# A nanobody against an archaeal threonyl-tRNA synthetase editing domain

The starting design is a nanobody that lies across several strands of its target, an archaeal protein containing a threonyl-tRNA synthetase editing domain. All structures and effects described here are computed, and none rests on a binding measurement.

Target sequence: MKMLLVHCDYFSYLTTQRTKVAEEIASGCKSCAIKDALVIFVTAEKYDAENPSKVVGKGIEEIISKAKQLGVKNLVIFPFVHLSEQVSDSDVAMGIMEELHERLRSLGYSVDKAPFGWEKVFSLTSKGHPLAESSRTIRP

Starting nanobody: EVQLVESGGGLVQAGESLRLSCAASGSTSNILQSGWYRQPPGKQREGVAAITGNGGTLYAESVKGRFAISKANAKNTVYLQMNSLRPEDTAVYYCKVITPSGDYWGQGTQVTVSS

Predicted structure:
């Protein structure tokens, strides 16, 4: 699993079109606008299928460590297939995103999860400080 | 609570322009995003354009260069300028606002583009 973590002054997205692997959205569309958030762009990889829960656990440790360092309580989980050439199957990726979302919420964070399998347009303004952008590569 | 009133829909020919308006009333002091969604006949609702509180704009790829979103803060009104309209732009257009207290939708306005 690969992650790009961006501390944003402002982050927003809206869903534009579903794909064949789109998860269900109750209203048929979703948007988000949030200030002072840590946005986590997540690529689930083929290796993650060996032990998805272990990959999620390690990912949560990295996300929490960064969120505490920044003093941020607003999180966005953003499915983003372009961090790796070894992209997982869609069901593995969906399960990882859902488990990340559920476990981070249970730890007291305000977490938005962008819908998996939807085309989305997004805008961000990075805070631009030395710790604002980081990446992680996580293996089972 | 926020109430949204949409206007400016109608029937036009391909290549013509329309301007949609969405007037917000009620607790409007902290709108984080205002946007437009559309529901084409027989399709699901899809995002078209949005403008954020810091002035950032978002556009669906299908409308980039043809549609422009803008906001009149003094009037609590968001506009969608729709130029070079195509039959594929035929839909019910909905206004949406995001606030800290919740999301609010307009009733929708019909746009029909004839060939």
């Amino acid at each position: 699993m690969k992650m790009l973590l961006v501390h944003c002054d402002y982050f927003s997205y809206l869903t534009t079109q579903r794909t064949k692997v789109a998860e269900e959205i109750a209203s048929g569309c979703k948007s988000c606008a949030i200030k002072d958030a840590l946005v986590i762009f997540v690529t689930a990889e083929k290796y993650d299928a060996e032990n998805p829960s272990k990959v999620v656990g390690k990912g949560i440790e990295e996300i929490i460590s960064k969120a505490k360092q920044l003093g941020v309580k607003n999180l966005v989980i953003f499915p983003f297939v372009h961090l790796s050439e070894q992209v997982s199957d869609s069901d593995v990726a969906m399960g990882i995103m859902e488990e990340l979302h559920e476990r981070l919420r249970s730890l007291g964070y305000s977490v938005d999860k962008a819908p998996f399998g939807w085309e989305k347009v997004f805008s961000l303004t990075s805070k631009g400080h030395p710790l604002a952008e980081s990446s992680r590569t996580i293996r089972p | 609570e926020v109430q949204l009133v949409e206007s400016g829909g109608g029937l036009v020919q391909a290549g013509e322009s329309l301007r949609l308006s969405c007037a917000a009333s009620g607790s409007t002091s902290n709108i984080l995003q205002s946007g437009w969604y559309r529901q084409p006949p027989g399709k699901q609702r899809e995002g078209v354009a949005a403008i954020t509180g810091n002035g950032g704009t978002l556009y669906a790829e299908s409308v980039k260069g043809r549609f422009a979103i803008s906001k009149a803060n003094a009037k609590n009104t968001v506009y969608l300028q729709m130029n070079s309209l195509r039959p594929e732009d035929t839909a019910v257009y909905y206004c949406k606002v995001i606030t800290p207290s919740g999301d609010y939708w307009g009733q929708g306005t019909q746009v029909t583009v004839s060939s």

Numbering runs sequentially along each chain, without an antibody numbering scheme. In the binder's CDR2, T52 and N54 rest against target Y10, while L58 lies over target S12, Y13, L14, V121, F122 and S123. In CDR1, L32 makes a backbone hydrogen bond to target Y10, and Q33 touches target A33. In CDR3, K96 hydrogen-bonds to target S31, and I98 contacts target S31 and C32.

The binder's framework also takes part. Its Y37, R45 and W105 gather around target C29, its G47 pairs backbone to backbone with target T15, and its Q44 reaches target R18. Each mutant is made from, and compared with, the best design so far, called the parent.

## 1. Y59I

Binder Y59, in CDR2, only grazes target V121. Replacing it with isoleucine is predicted to improve binding, and the mutant becomes the parent.

I59 is just as marginal a contact, and the visible changes are in CDR1. Binder L32 gains packing against target A33 and K35, while binder Q33 trades its contact with target A33 for a hydrogen bond to target S12. The benefit may therefore come indirectly, from a small adjustment in how the nanobody sits.

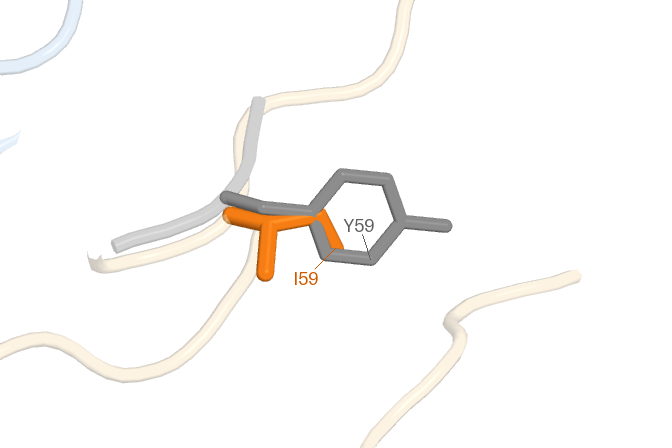
Y59I, with no target residue near enough to draw; close-ups show the old side chain in gray, the new one in orange and target residues in blue. These views use one predicted model apiece and draw its polar contacts as dashes; the description keeps to bonds found in a majority of the models.

## 2. T52I, N54D and L58F

These replacements alter CDR2, where T52 and N54 contact target Y10 and L58 spans target S12 to L14 and V121 to S123. Predicted affinity falls sharply, and the parent stays.

The mutant has no reliable placement on the target. Extra bulk at 52 or 58, or a negative charge beside the tyrosine ring, could each be responsible.

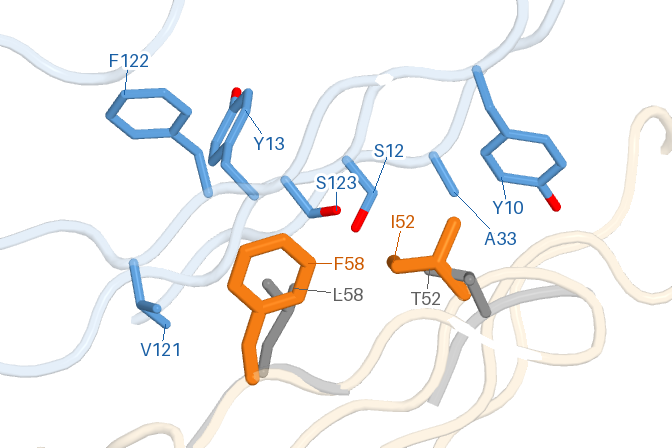
L58F and T52I, laid onto the parent's pose, with target Y10, S12, Y13 and V121 to S123.

## 3. G53F

In the parent, G53 of CDR2 hydrogen-bonds through its backbone to target Y10. Phenylalanine here is predicted to be strongly deleterious and is not kept.

No trustworthy complex emerges. Glycine allows close approach and backbone angles that other residues find difficult, so a large ring may crowd the target or distort the loop.

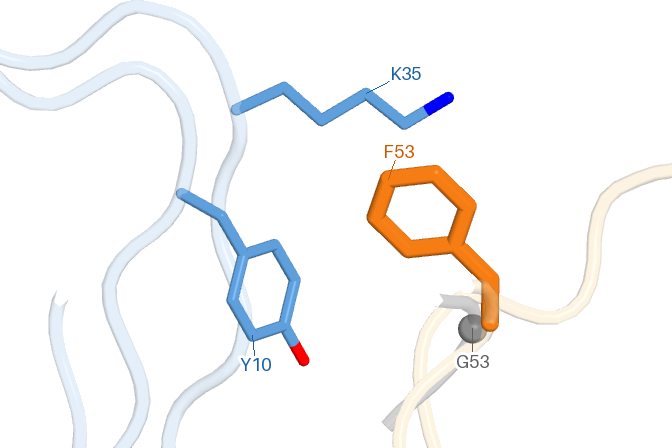
G53F beside target Y10 and K35.

## 4. L58P

Binder L58, which bridges the target strands carrying L14 and F122, becomes proline. This is predicted to weaken binding greatly, so leucine stays.

The binding mode becomes uncertain. Proline lacks leucine's reach, removes a backbone NH and restricts the chain, so both the packing and the shape of CDR2 probably suffer.

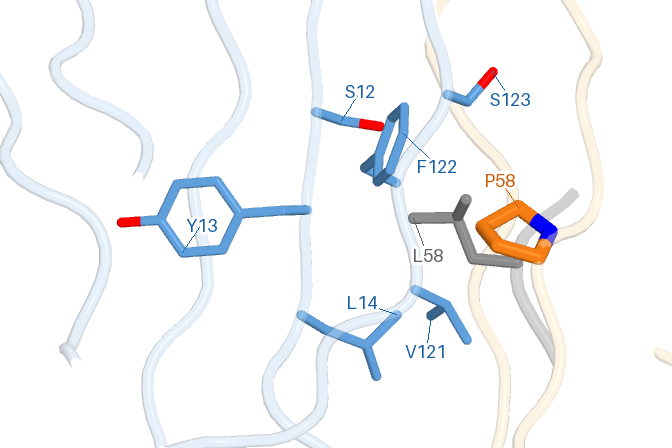
L58P with target S12 to L14 and V121 to S123.

## 5. N54L

Binder N54, which rests against target Y10, is exchanged for leucine. Predicted affinity drops steeply, and the replacement is dropped.

Leucine might seem a good partner for an aromatic ring, yet the model cannot settle on a complex. Asparagine often stabilizes tight turns and may do so here, though the contacts alone do not explain the loss.

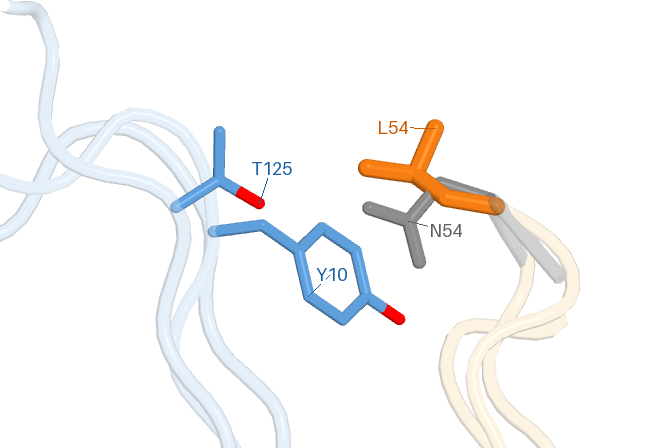
N54L near target Y10 and T125.

## 6. L32R

Binder L32, in CDR1, touches target A33 and K35 and makes a backbone hydrogen bond to target Y10. Arginine is predicted to be neutral, and the parent is retained.

R32 keeps the backbone bond and the contact with target A33, but no longer touches target K35. The hydrogen bonds from binder Q33 to target S12 and from binder G53 to target Y10 also disappear. The position seems tolerant, perhaps because arginine's aliphatic stem can stand in for leucine.

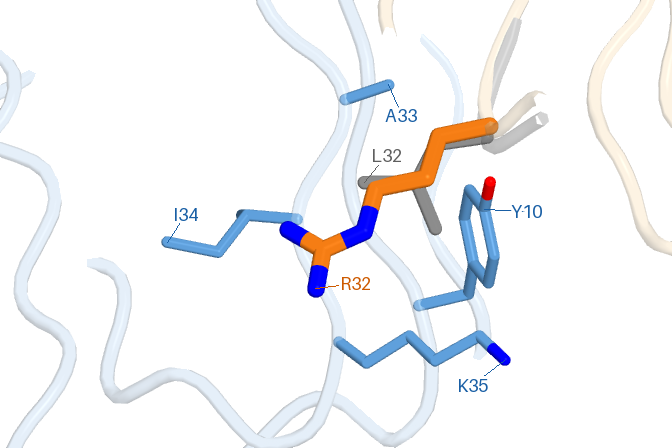
L32R with target Y10, A33, I34 and K35.

## 7. Q33R, L58R and I59D

Binder Q33 hydrogen-bonds to target S12, L58 covers the patch around target L14 and F122, and I59 brushes target V121. Making all three charged is predicted to impair binding severely, and none is carried forward.

The nanobody cannot be placed with confidence. Burying arginine on the uncharged patch under position 58 is a plausible cause, but its effect cannot be separated from the others.

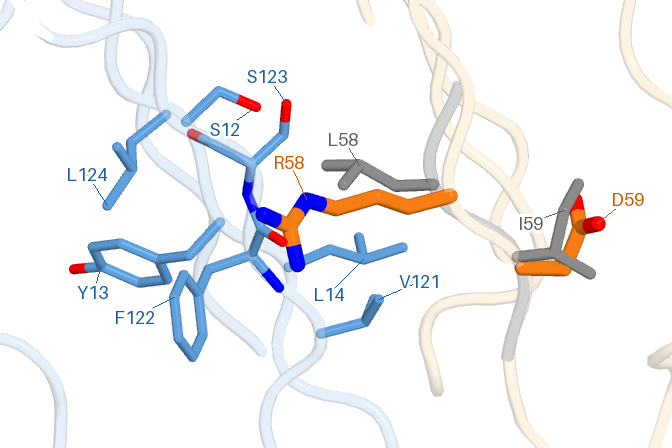
L58R and I59D, laid onto the parent's pose, with target S12 to L14 and V121 to L124.

## 8. L32G, N54K and L58R

Binder L32 contacts target Y10, A33 and K35, N54 leans on target Y10, and L58 lies across the strands around target L14 and F122. The combination is predicted to be highly deleterious, leaving the parent in place.

No dependable pose is found. Glycine gives up side-chain packing, and the other replacements disturb positions already sensitive to single changes, so several losses may add up.

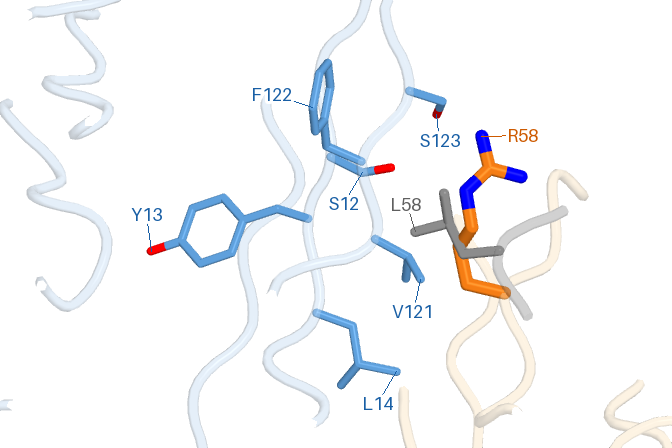
L58R against target S12 to L14 and V121 to S123.

## 9. T52S

Binder T52 sits against target Y10, and serine removes only its methyl group. Predicted affinity falls, so threonine remains.

S52 still touches the tyrosine, but binder G53 loses its backbone bond to it and binder N54 loses its packing. Binder Q33 also shifts from target S12 back to target A33. The methyl group may help hold CDR2 in the shape that fits target Y10.

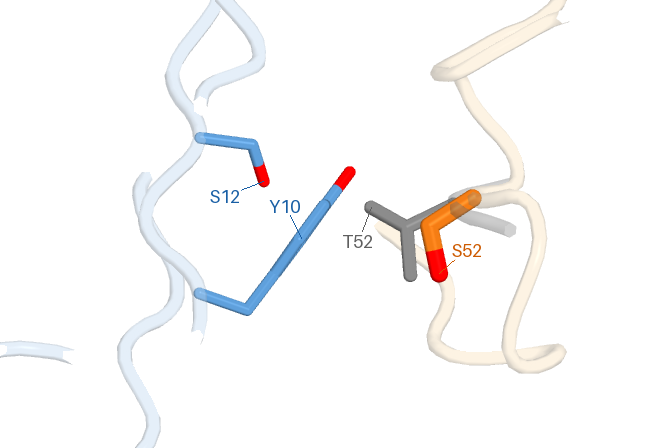
T52S with target Y10 and S12.

## 10. I98T

In CDR3, I98 lies along target S31, C32 and A33. A threonine in its place is predicted to weaken binding and is not adopted.

T98 makes only faint contact with target S31. Elsewhere, binder Q33 gains contact with target A33, while binder G53 loses its bond to target Y10 and binder A60 leaves target T16. A shorter, more polar side chain probably covers this strand of small residues too poorly.

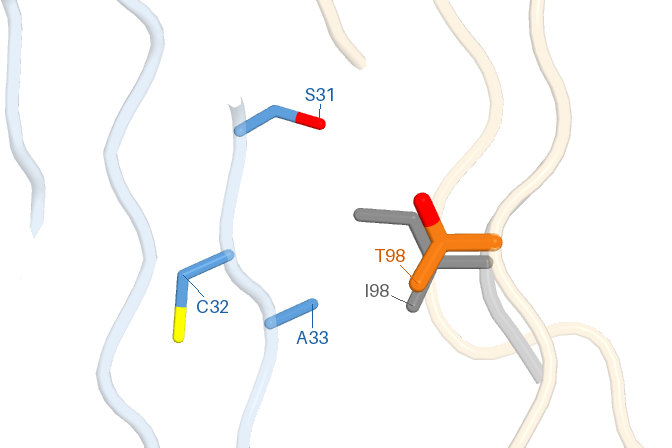
I98T with target S31, C32 and A33.

## 11. N30H, G53R and L58N

Binder N30, in CDR1, skims target K35, G53 bonds to target Y10 through its backbone, and L58 covers the patch around target L14 and F122. Together the replacements are predicted to impair binding heavily, and the parent stands.

The complex is too uncertain to interpret. Losing the glycine or making position 58 polar would be consistent with earlier mutants, and nothing can be concluded about H30 alone.

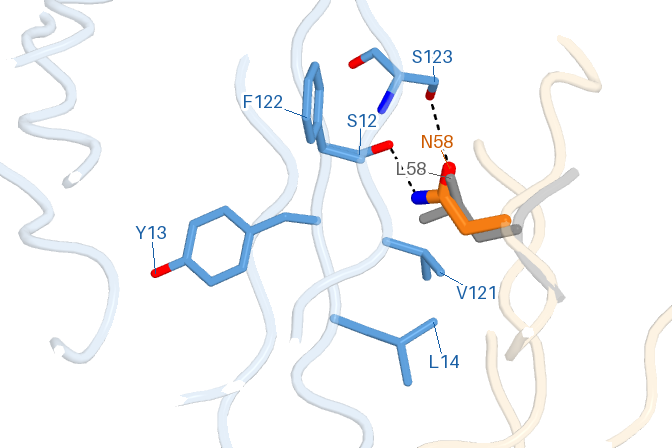
L58N with target S12 to L14 and V121 to S123.

## 12. Q33L, G56T and I98L

Binder Q33 hydrogen-bonds to target S12, G56 in CDR2 has no lasting target contact, and I98 lies along target S31 to A33. With these three replacements, predicted affinity rises, and the mutant becomes the parent.

L33 now rests on target S31 and A33, L98 contacts target C32, and T56 lightly touches target S12 and S123. Binder A50 gains packing on target L14, Q44 on target R18, and G47 gains a backbone bond to target T16. Binder L32 loses its contacts with target Y10, A33 and K35. Nonpolar cover over the target's small residues may outweigh the lost bonds, but no single replacement can take the credit.

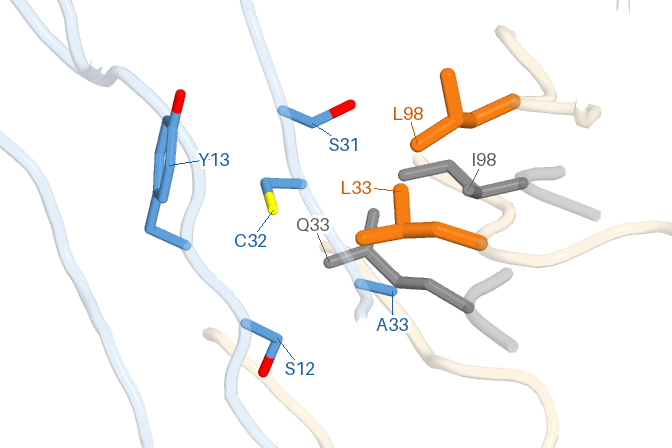
Q33L and I98L with target S12, Y13 and S31 to A33.

## 13. L33I, L58F and K96R

Binder L33 touches target S31 and A33, L58 spans the strands around target L14 and F122, and K96 hydrogen-bonds to target S31. This set is predicted to weaken binding drastically and is discarded.

Although each replacement keeps the broad chemical character, no convincing pose remains. L58F also appears in mutant 2, which suggests the ring fits poorly, but it is not tested alone in either case.

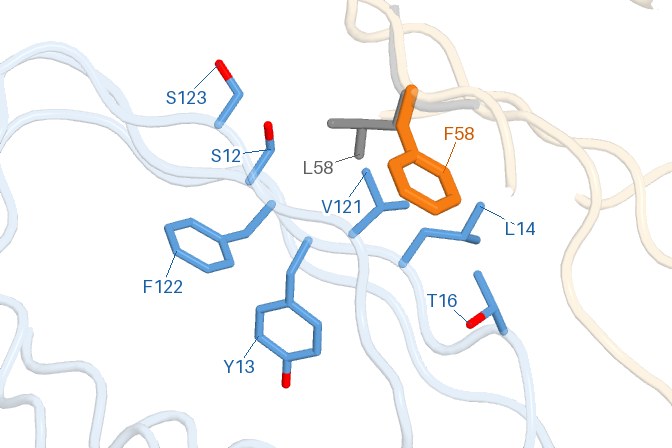
L58F, laid onto the parent's pose, with target S12 to L14, T16 and V121 to S123.

## 14. T52N

Binder T52, against target Y10, becomes asparagine. The change is predicted to be deleterious, and the parent is unchanged.

N52 still meets the tyrosine, and the only contact lost is between binder L33 and target S31. As with serine, touching target Y10 is apparently not enough, and threonine's compact, branched shape may support the neighboring loops better.

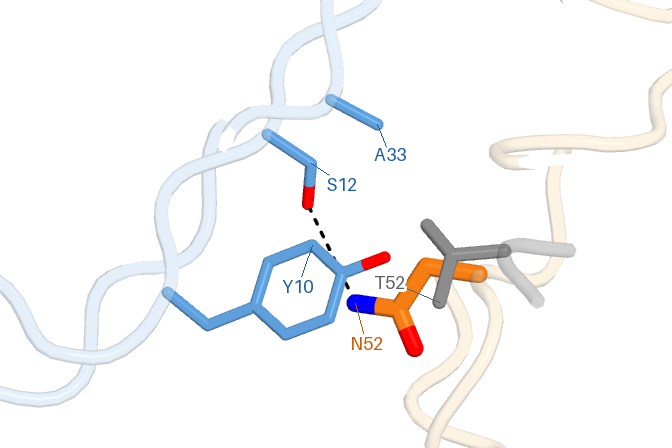
T52N with target Y10, S12 and A33.

## 15. K96I

Binder K96, in CDR3, hydrogen-bonds to target S31. Isoleucine here is predicted to strengthen binding greatly, and this mutant takes over as the parent.

I96 cannot form that bond and only just reaches target S31. Binder L32 recovers its backbone bond to target Y10 and its packing on target A33 and K35, while binder L33 leaves target S31 and binder Q44 leaves target R18. Lysine may have paid more to shed water than its hydrogen bond returned, and removing the charge may let the surfaces settle together. Direct packing by isoleucine explains little of the gain.

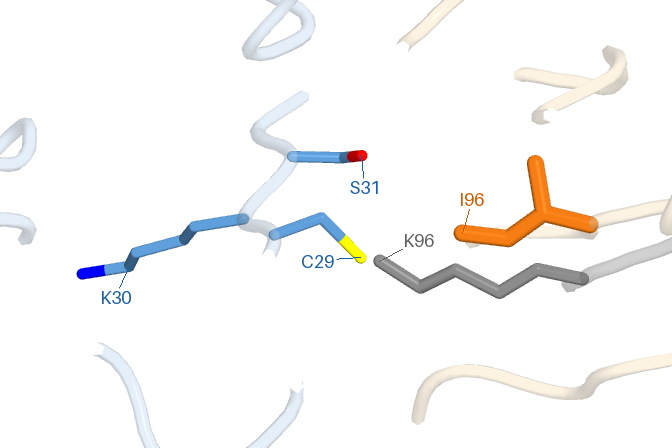
K96I with target C29, K30 and S31.

## 16. A50F

Binder A50, in CDR2, sits against target L14. On replacing it with phenylalanine, predicted affinity falls dramatically, so alanine is kept.

The model gives no credible arrangement of the two proteins. If a methyl group already reaches target L14, there is probably no room for a ring.

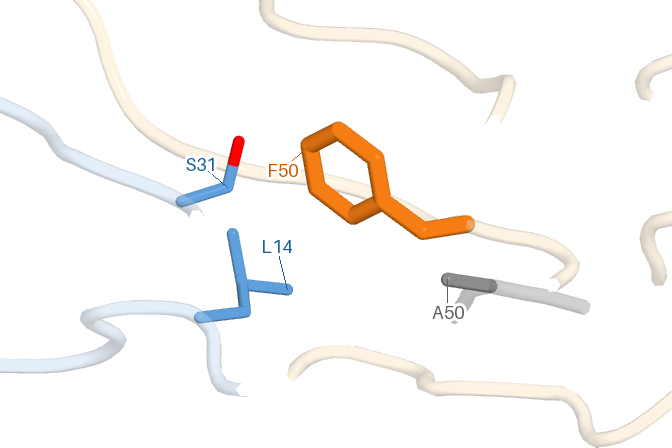
A50F with target L14 and S31.

## The best design

The best design is mutant 15, which carries Q33L, G56T, Y59I, K96I and I98L. Its predicted affinity is far above that of the start, and its interface is modelled with confidence.

Final nanobody: EVQLVESGGGLVQAGESLRLSCAASGSTSNILLSGWYRQPPGKQREGVAAITGNGTTLIAESVKGRFAISKANAKNTVYLQMNSLRPEDTAVYYCIVLTPSGDYWGQGTQVTVSS

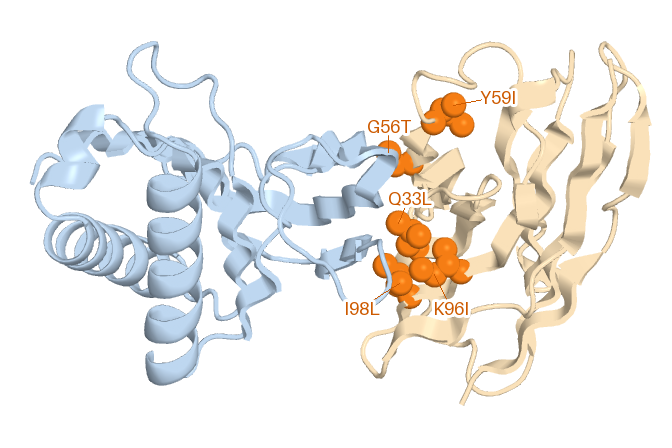
The whole final complex, with the target in pale blue, the binder in pale orange and side chains that differ from the start as orange spheres.

## What the predictions favor

Around target Y10, the predictions favor keeping binder T52, G53 and N54: a small branched residue, a glycine and a polar turn residue. Binder L32 adds a backbone bond here, and its side chain can be exchanged for arginine without clear cost.

Over target V121 to S123, they favor leucine at binder position 58. Every mutant that changes it fares much worse, although only proline is tested alone. Next to target L14, binder position 50 appears to need a small side chain. The nearby binder position 59 does better with isoleucine than with tyrosine.

Along target S31 to A33, they favor aliphatic side chains at binder positions 33, 96 and 98. The evidence is clearest for isoleucine over lysine at 96, while L33 and L98 are supported only jointly with T56. The framework contacts of binder Y37, R45, G47 and W105 around target L14, T15 and C29 persist from start to finish, but are untested.

The changes to avoid are large rings at binder positions 50 and 53, leucine at 54, proline and probably charged, polar or aromatic residues at 58, lysine at 96, and a short polar side chain at 98.